# Mutating a minibinder against a MarR-type protein

The target was an HTH marR-type domain-containing protein from Bacillota, a member of a family known for helix-turn-helix transcriptional regulators.

Target sequence: MSLKNLSFKQAGEVVQSFATINKEIIKFTHQNASSLGLTVQQMGILNTIYAIPNITLKEISERLSVPKSTVSVNVDELVNLEFIERKQSDEDRREIKLKVTNQGQEASKKSIENSTSYKAMELALQQLQEDDVQTLLRIHKDLLISLQQFR

The starting 93-residue minibinder: SSSDPIDIRLIYYQQNLTPKDLERALKDELEKVEESKDLDLINELYEAAALLLKEIEEEIKKYPDDSPEAKELKKSAAVVRSALEELEKIRRQ

Here is the predicted structure of the unmutated complex.
């Protein structure tokens, strides 16, 4: 039978499989952020600033698909924790540029190098053949492209 | 110290950096390593960038030449290639 005979039930099973796996991955992300004294949002914002020096609130908001007001609240907290510093742009005084402090750089490096979700995934993938992993990645890419076309 | 280089390969993959973001990150790292005058840090960044370039060039081969994916990866490769040229100049000083 062709792929056009796939049922609504199978579509639901695939959606639930993604949700279940993502839920398990998020648990590791929460553990990692908690070990740094951060929320998951704060850790994500910190890591973005670390990777892209002098990034603005607007750019973070666009990159993470998070409202600028939410980014601003989390940036305020990261400044209070002394992980980042804020600098007003000379070119546009409404534009705030962000960079990590030494303390923030160390926290971000630790977060990235010790990502428990990546370590757990690495162990989980040991149960699979390399060809299966490549097939999985290809299928994920094909699904992403198809889903983006329907929006 | 403040001169410790970022692992650009790890950041590129984990942060899914656009070519523009990658360029900003590499320019910052180039400035840091040049100011440090630390040959070990310069060589460390060079080796990471060289490996990243090889990985991006291999990834390009997985796509049709005119695909959006290949075009984006070629922009990233060009950024890394430019950084390697700058690192070569710094090393010869």
């Amino acid at each position: 039978m062709s792929l056009k005979n796939l049922s609504f039930k199978q579509a639901g099973e695939v959606v639930q499989s993604f949700a279940t796996i993502n839920k398990e991955i998020i648990k590791f992300t929460h553990q990692n952020a908690s070990s740094l004294g951060l929320t998951v949002q704060q850790m994500g914002i910190l890591n973005t600033i670390y990777a892209i020096p002098n990034i603005t609130l607007k750019e973070i908001s666009e990159r993470l698909s998070v409202p600028k007001s939410t980014v601003s609240v989390n940036v305020d907290e990261l400044v209070n924790l002394e992980f980042i510093e804020r600098k007003q742009s000379d070119e546009d005084r409404r534009e705030i540029k962000l960079k990590v402090t030494n303390q923030g750089q160390e926290a971000s490096k630790k977060s990235i190098e010790n990502s428990t979700s990546y370590k757990a995934m690495e162990l989980a993938l040991q149960q699979l053949q390399e060809d299966d992993v490549q097939t999985l990645l290809r299928i994920h890419k094909d699904l992403l492209i198809s889903l983006q076309q329907f929006r | 110290s403040s001169s410790d280089p970022i692992d650009i390969r790890l950041i590129y993959y984990q942060q899914n950096l656009t070519p523009k973001d990658l360029e900003r990150a590499l320019k910052d790292e180039l400035e840091k390593v040049e100011e440090s005058k630390d040959l070990d840090l310069i060589n460390e960044l060079y080796e990471a960038a060289a490996l990243l370039l090889k990985e991006i060039e291999e990834e390009i081969k997985k796509y049709p030449d005119d695909s959006p994916e290949a075009k984006e990866l070629k922009k990233s490769a060009a950024v890394v290639r430019s950084a390697l040229e700058e690192l070569e100049k710094i090393r010869r000083q």

The site centred on target Tyr50, Ala51, Ile52 and Pro53, a largely nonpolar stretch where a helix ran into a loop. The binder's first two helices lay against it, also reaching the target's charged Glu59 and Arg63 and its bulky Ile112 and Tyr118.

Every structure here was predicted, and every binding outcome was computed from those structures rather than measured. Each mutant was made from the best binder so far, called the template.

## p.Tyr13Ile and p.Asp28His

Binder Tyr13 had no consistent target contact, while Asp28, in helix 2, rested against target Pro53. Benchmarked against the starting design, the mutant ranked higher for predicted binding and became the template.

His28 stayed against target Pro53, and Ile13 grazed target Tyr118. Binder Gln14 gained hydrogen bonds to target Ile112 and Tyr118, and Gln15 reached target Asn47, so helix 1 may have settled more snugly.

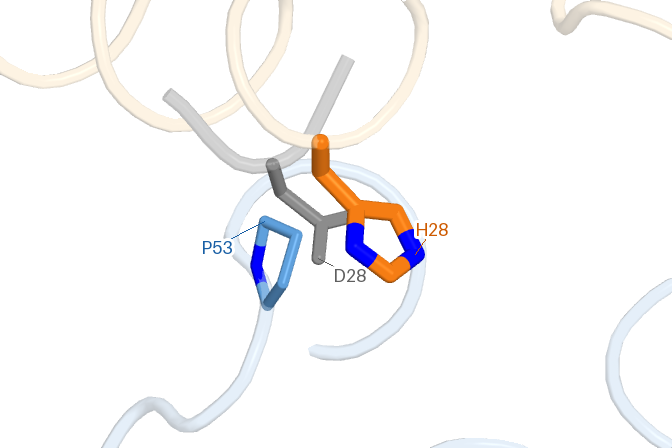
The p.Asp28His mutation beside target Pro53, with the old side chain gray, the new one orange and the target blue. Dashes in these pictures mark polar contacts in a single prediction; the description keeps to bonds found in a majority of the models.

## p.Gln15His and p.Asn16Glu

Binder Gln15 touched target Asn47 and Ala51 and hydrogen-bonded through its backbone to target Arg63, which binder Asn16 only brushed. All told, the mutant was predicted to bind more weakly.

It had no reliable pose. Histidine's ring may have fitted less well than flexible glutamine, though the added glutamate could also have mattered.

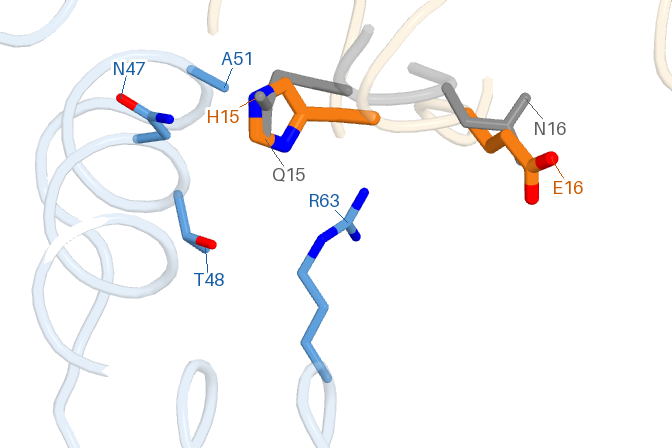
The p.Gln15His and p.Asn16Glu mutations with target Asn47, Thr48, Ala51 and Arg63.

## p.Ile11Leu and p.Gln15Thr

In helix 1, binder Ile11 lay against target Tyr50 and Ala51, and Gln15 against target Asn47 and Ala51. As for the outcome, this pair hurt predicted binding badly.

The binder could not be placed confidently. Both mutations altered side-chain branching near target Ala51, perhaps spoiling a close fit.

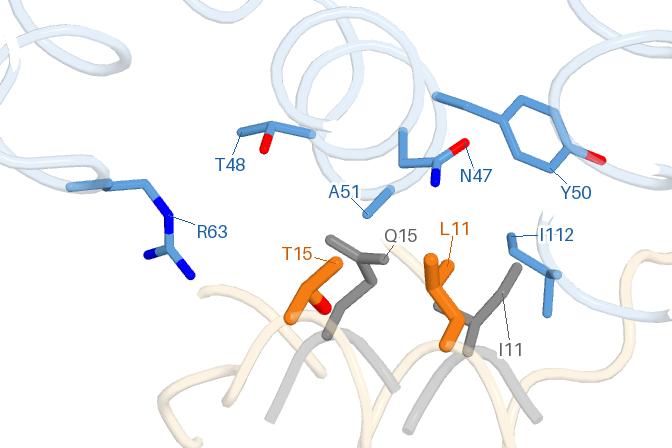
The p.Ile11Leu and p.Gln15Thr mutations with target Asn47, Tyr50, Ala51, Arg63 and Ile112.

## p.Ser2Pro and p.Asp4Lys

In the binder's N-terminal loop, Ser2 made a backbone hydrogen bond to target Gln105, and Asp4 skimmed target Gln105 and Lys109. Relative to the template, the modelled interaction was neither clearly stronger nor weaker, and the pair was not kept.

Pro2 had no lasting contact, while the Lys4 backbone hydrogen-bonded to target Lys109, possibly an even trade.

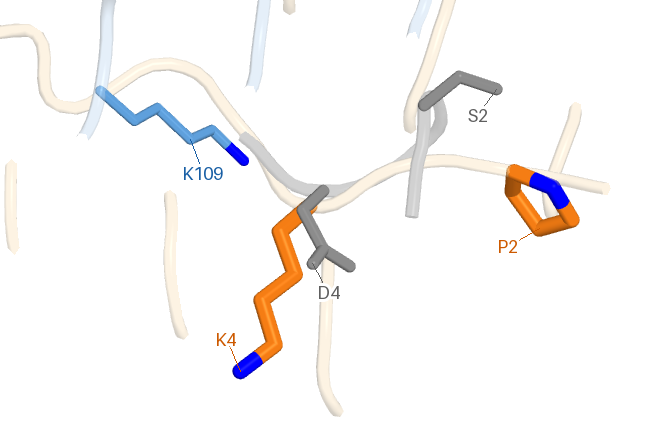
The p.Ser2Pro and p.Asp4Lys mutations near target Lys109, with the old binder overlaid on the new pose.

## p.Ile6His and p.Arg24Asn

Binder Ile6 leaned on target Tyr50. Binder Arg24 touched target Ile52, hydrogen-bonded to the target's Pro53 backbone and formed a salt bridge with target Glu59. When assessed, the mutant fell far short of the template in predicted binding.

No dependable pose emerged. Short, neutral asparagine probably could not replace arginine's reach and charge, though His6 may have contributed.

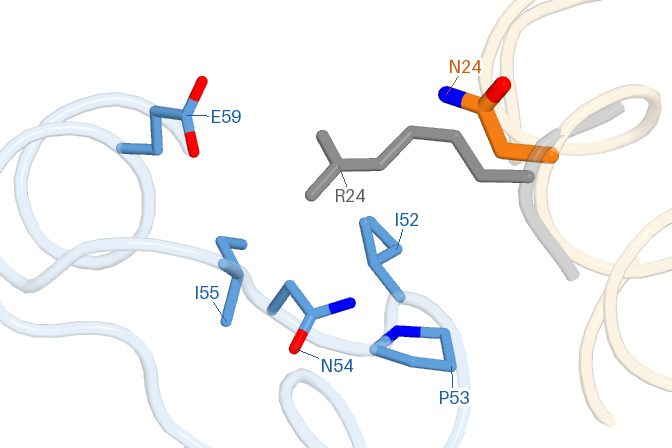
The p.Arg24Asn mutation with target Ile52, Pro53 and Glu59.

## p.Ile6Met and p.Asp21Glu

Binder Ile6 met target Tyr50, while Asp21, in helix 2, touched target Ile52 and paired with target Arg63. The calculations indicated that these mutations favored complex formation, and both entered the template.

Met6 and Glu21 kept the same partners, and binder Lys62 gained contact with target Glu130. Longer, more flexible side chains may have reached those partners more comfortably.

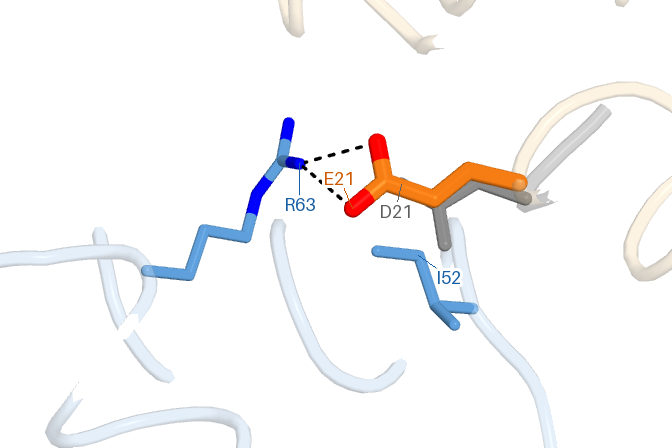
The p.Asp21Glu mutation with target Ile52 and Arg63.

## p.Asp4Tyr and p.Glu21Phe

Binder Asp4 lightly touched target Gln105 and Lys109, and Glu21 held the salt bridge to target Arg63. Compared with the template, the mutant ranked lower for predicted binding.

Tyr4 grazed target Lys109. Phe21 still met target Ile52 but could not form the salt bridge, a likely cost, and binder Arg24 lost its contacts with target Ile52 and Pro53.

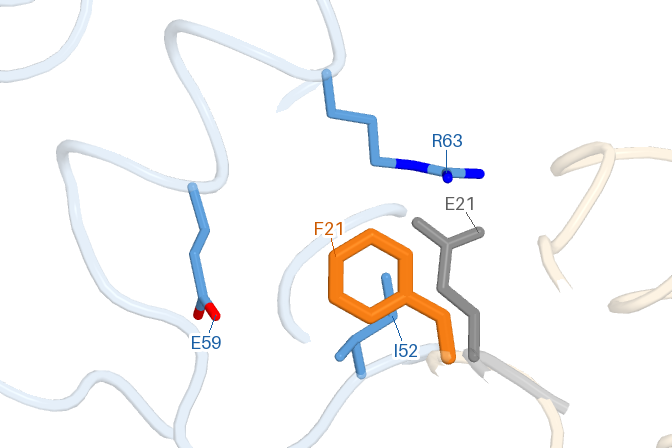
The p.Glu21Phe mutation with target Ile52, Glu59 and Arg63.

## p.Leu17Lys and p.Arg24Leu

Binder Leu17, in the loop after helix 1, shared target Ile52 with binder Arg24, which also paired with target Glu59. Overall, the mutant was expected to bind far more weakly.

Its placement was uncertain. Putting a charge against a hydrophobic residue while removing one from a salt bridge plausibly mismatched both surfaces.

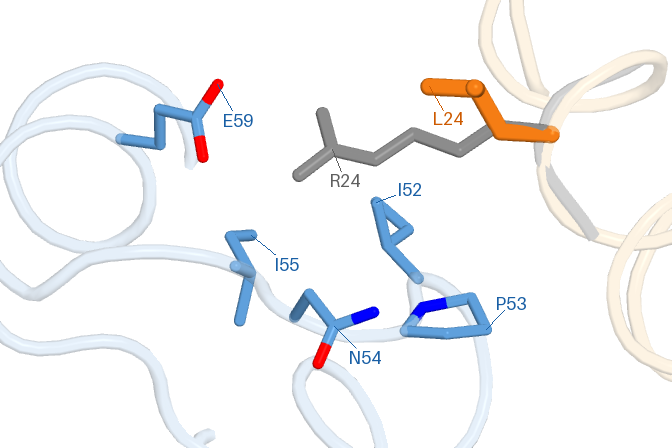
The p.Arg24Leu mutation, overlaid on the template's pose, with target Ile52, Pro53 and Glu59.

## p.Asp4Asn and p.Glu21Ala

Next came binder Asp4, at the fringe near target Lys109, and Glu21, against target Ile52 and Arg63. These mutations greatly hurt predicted binding.

There was no trustworthy pose to inspect. Alanine offered neither charge nor much packing surface, which may explain the drop, although Asn4 removed a negative charge too.

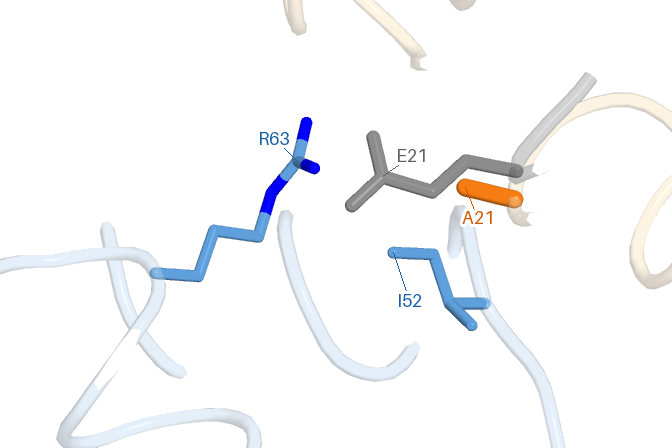
The p.Glu21Ala mutation with target Ile52 and Arg63.

## p.Met6Leu and p.Gln14Met

Binder Met6 lay on target Tyr50, and Gln14 hydrogen-bonded to the target's Ile112 backbone and, through its own backbone, to target Tyr118. Relative to the template, the mutations weakened the modelled interaction.

Leu6 retained its partner. Met14 nestled against target Ile112, Ser115 and Tyr118 without those hydrogen bonds, suggesting that packing alone was a poor substitute. Binder Ser1 and Lys62 also lost contacts.

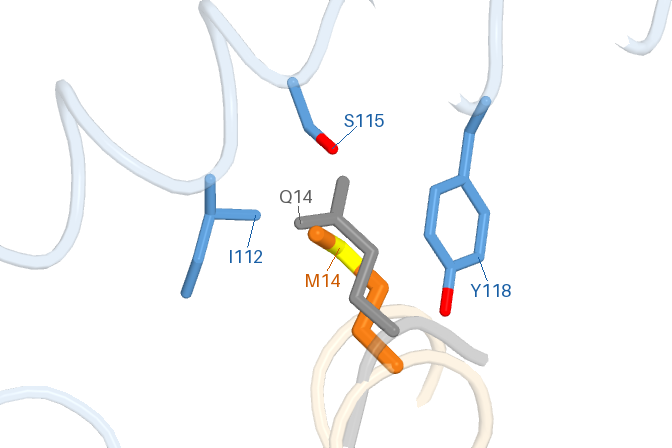
The p.Gln14Met mutation with target Ile112, Ser115 and Tyr118.

## p.Ser2Thr and p.Asn16Ile

Binder Ser2 brushed target Asn102 and Gln105, and Asn16 brushed target Arg63. On assessment, the mutant underperformed the template in predicted binding.

Thr2 made no consistent contact, and Ile16 remained marginal. These small changes explained little, though binder Ser1 also lost its hydrogen bond to target Gln105, and Gln15 its contact with target Asn47.

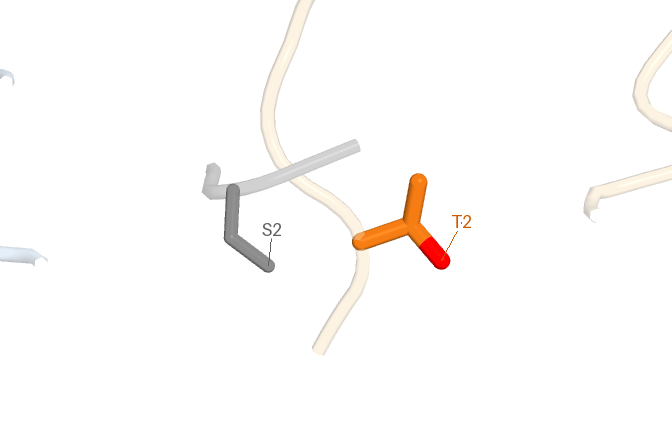
The p.Ser2Thr mutation, with the old binder overlaid on the new pose and no target residue near enough to draw.

## p.Glu21Met and p.Lys32Arg

In helix 2, binder Glu21 engaged target Ile52 and Arg63, while Lys32 just reached target Gln105. The calculations indicated that the pair disfavored complex formation.

Met21 kept target Ile52 but lost the salt bridge, and Arg32 had no steady partner. Binder Ser1 and Arg24 lost hydrogen bonds as well. Again, nonpolar contact seemed insufficient at position 21.

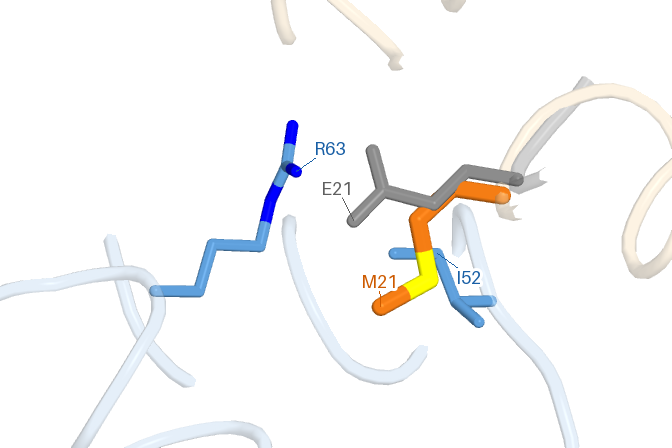
The p.Glu21Met mutation with target Ile52 and Arg63.

## p.Gln14Gly and p.Leu17Phe

Binder Gln14 sat against target Ile112 and Tyr118, and Leu17 against target Ile52. Set beside the template, the mutant ranked far lower for predicted binding.

No reliable arrangement was found. Glycine removed a hydrogen-bonding side chain and may have loosened helix 1, while phenylalanine may have crowded the loop.

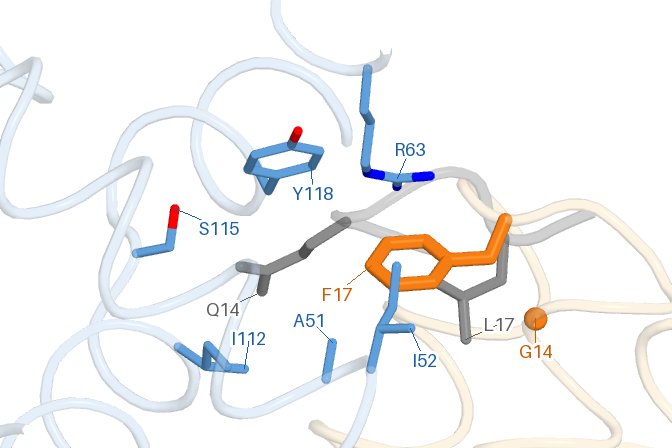
The p.Gln14Gly and p.Leu17Phe mutations, overlaid on the template's pose, with target Ile52, Ile112 and Tyr118.

## p.Leu10Tyr and p.Glu21Trp

Binder Leu10, in helix 1, contacted target Ile112 and Glu113, and Glu21 paired with target Arg63. All told, the mutant was predicted to bind much more weakly.

Its pose was unresolved. Either large ring could have been hard to accommodate, and tryptophan lacked the charge for a salt bridge.

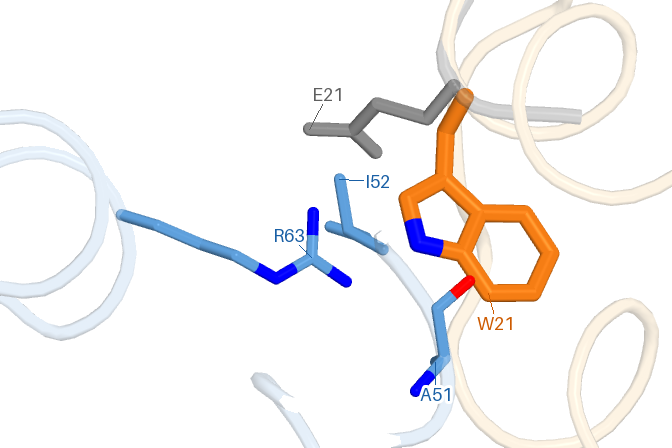
The p.Glu21Trp mutation, overlaid on the template's pose, with target Ala51, Ile52 and Arg63.

## p.Ser2Leu and p.Leu41Gln

Next came binder Ser2, which skimmed target Asn102 and Gln105, and Leu41, in helix 3, which had no regular target contact. These mutations helped predicted binding and were carried forward.

Leu2 spread across target Val100, Thr101, Asn102 and Gln105, adding a backbone hydrogen bond to Asn102. Gln41 stayed off the interface, so the new packing was a plausible cause, although neither mutation was tested alone.

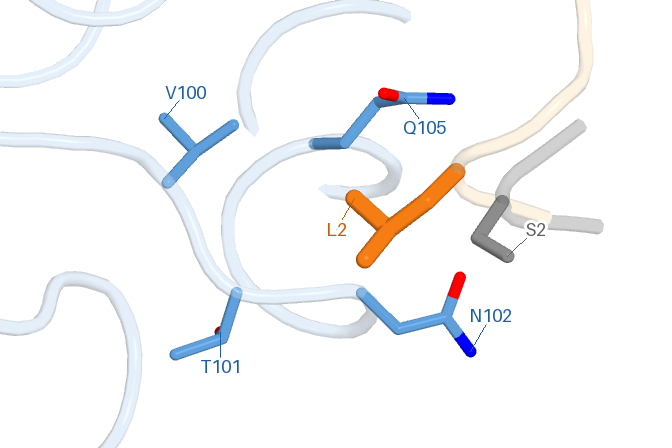
The p.Ser2Leu mutation with target Val100, Thr101, Asn102 and Gln105.

## p.Asp7Asn and p.Ile11Val

Binder Asp7 lacked a steady partner, while Ile11 touched target Tyr50, Ala51 and Ile112. Relative to the template, the pair strengthened the modelled interaction and was kept.

Asn7 grazed target Tyr50, and Val11 retained target Ala51 and Ile112. Binder Met6 gained contact with target Ala51, and Leu10 with target Glu113. The smaller valine or the lost charge may have let helix 1 sit closer.

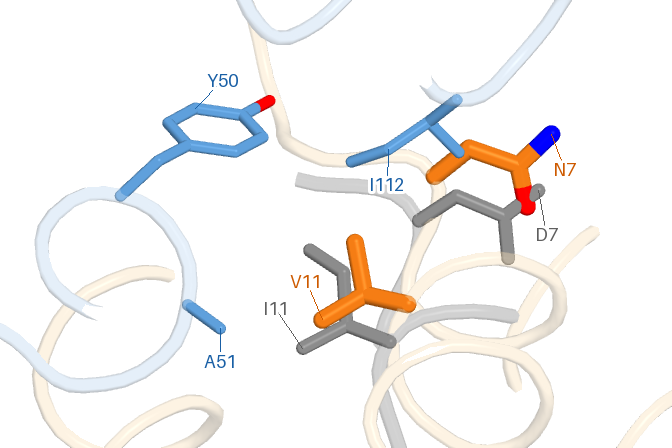
The p.Asp7Asn and p.Ile11Val mutations with target Tyr50, Ala51 and Ile112.

## p.Leu17Ala and p.Tyr63Arg

Binder Leu17 rested on target Ile52, while binder Tyr63 had no persistent target contact in this template. When assessed, the mutant greatly underperformed the template in predicted binding.

It could not be positioned with confidence. Alanine was probably too short to cover target Ile52, though an effect of the new arginine could not be excluded.

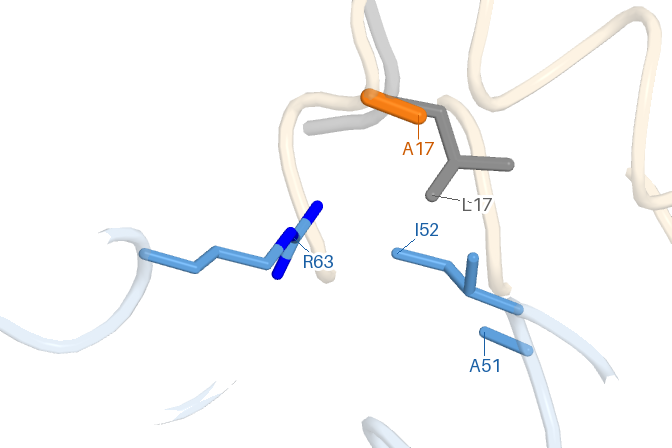
The p.Leu17Ala mutation, overlaid on the template's pose, with target Ala51, Ile52 and Arg63.

## p.Asn7Thr and p.Leu17Ile

Binder Asn7 lightly touched target Tyr50, and Leu17 covered target Ile52. The calculations indicated that the pair strongly disfavored complex formation.

Thr7 settled against target Tyr50, but Ile17 lost target Ile52 and merely brushed target Ala51 and Arg63. Binder Leu2, Asp4 and Met6 also lost contacts. Isoleucine branches closer to the backbone than leucine, so shape may have mattered as much as hydrophobicity.

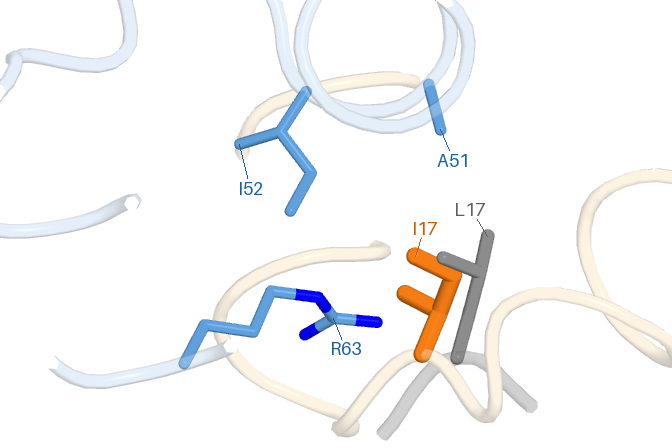
The p.Leu17Ile mutation with target Ala51, Ile52 and Arg63.

## The final design

The best design was the template left by p.Asp7Asn and p.Ile11Val. It also carried p.Ser2Leu, p.Ile6Met, p.Tyr13Ile, p.Asp21Glu, p.Asp28His and p.Leu41Gln. Its predicted binding ranked far above the starting design's, and its interface was modelled with confidence.

Final sequence: SLSDPMNIRLVYIQQNLTPKELERALKHELEKVEESKDLDQINELYEAAALLLKEIEEEIKKYPDDSPEAKELKKSAAVVRSALEELEKIRRQ

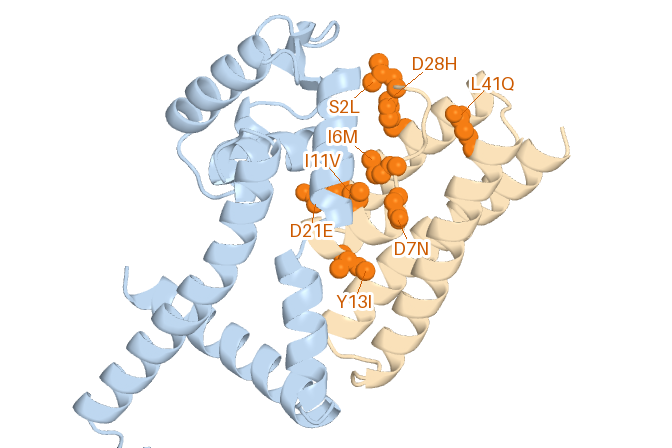
The final complex, with the target pale blue, the binder pale orange and side chains that differ from the start as orange spheres.

## What this target wants

Mutations came in pairs, so preferences at single positions remain inferences. The predictions favored surrounding target Ile52 with binder Leu17, Glu21 and Arg24. Leucine supplied a nonpolar fit, while glutamate and arginine combined packing with salt bridges to target Arg63 and Glu59, respectively.

Along binder helix 1, they favored aliphatic Leu10 and compact Val11 against target Ile112, with Gln14 and Gln15 providing packing and hydrogen bonds. At the edges, the best design placed Leu2 against target Asn102 and Gln105, Met6 on target Tyr50 and His28 on target Pro53.

The predictions argued against removing the binder's charges at 21 and 24, replacing its glutamines at 14 and 15, or putting aromatic rings at 10, 17 or 21. Every mutant that replaced Leu17, even with isoleucine, was predicted to bind far more weakly.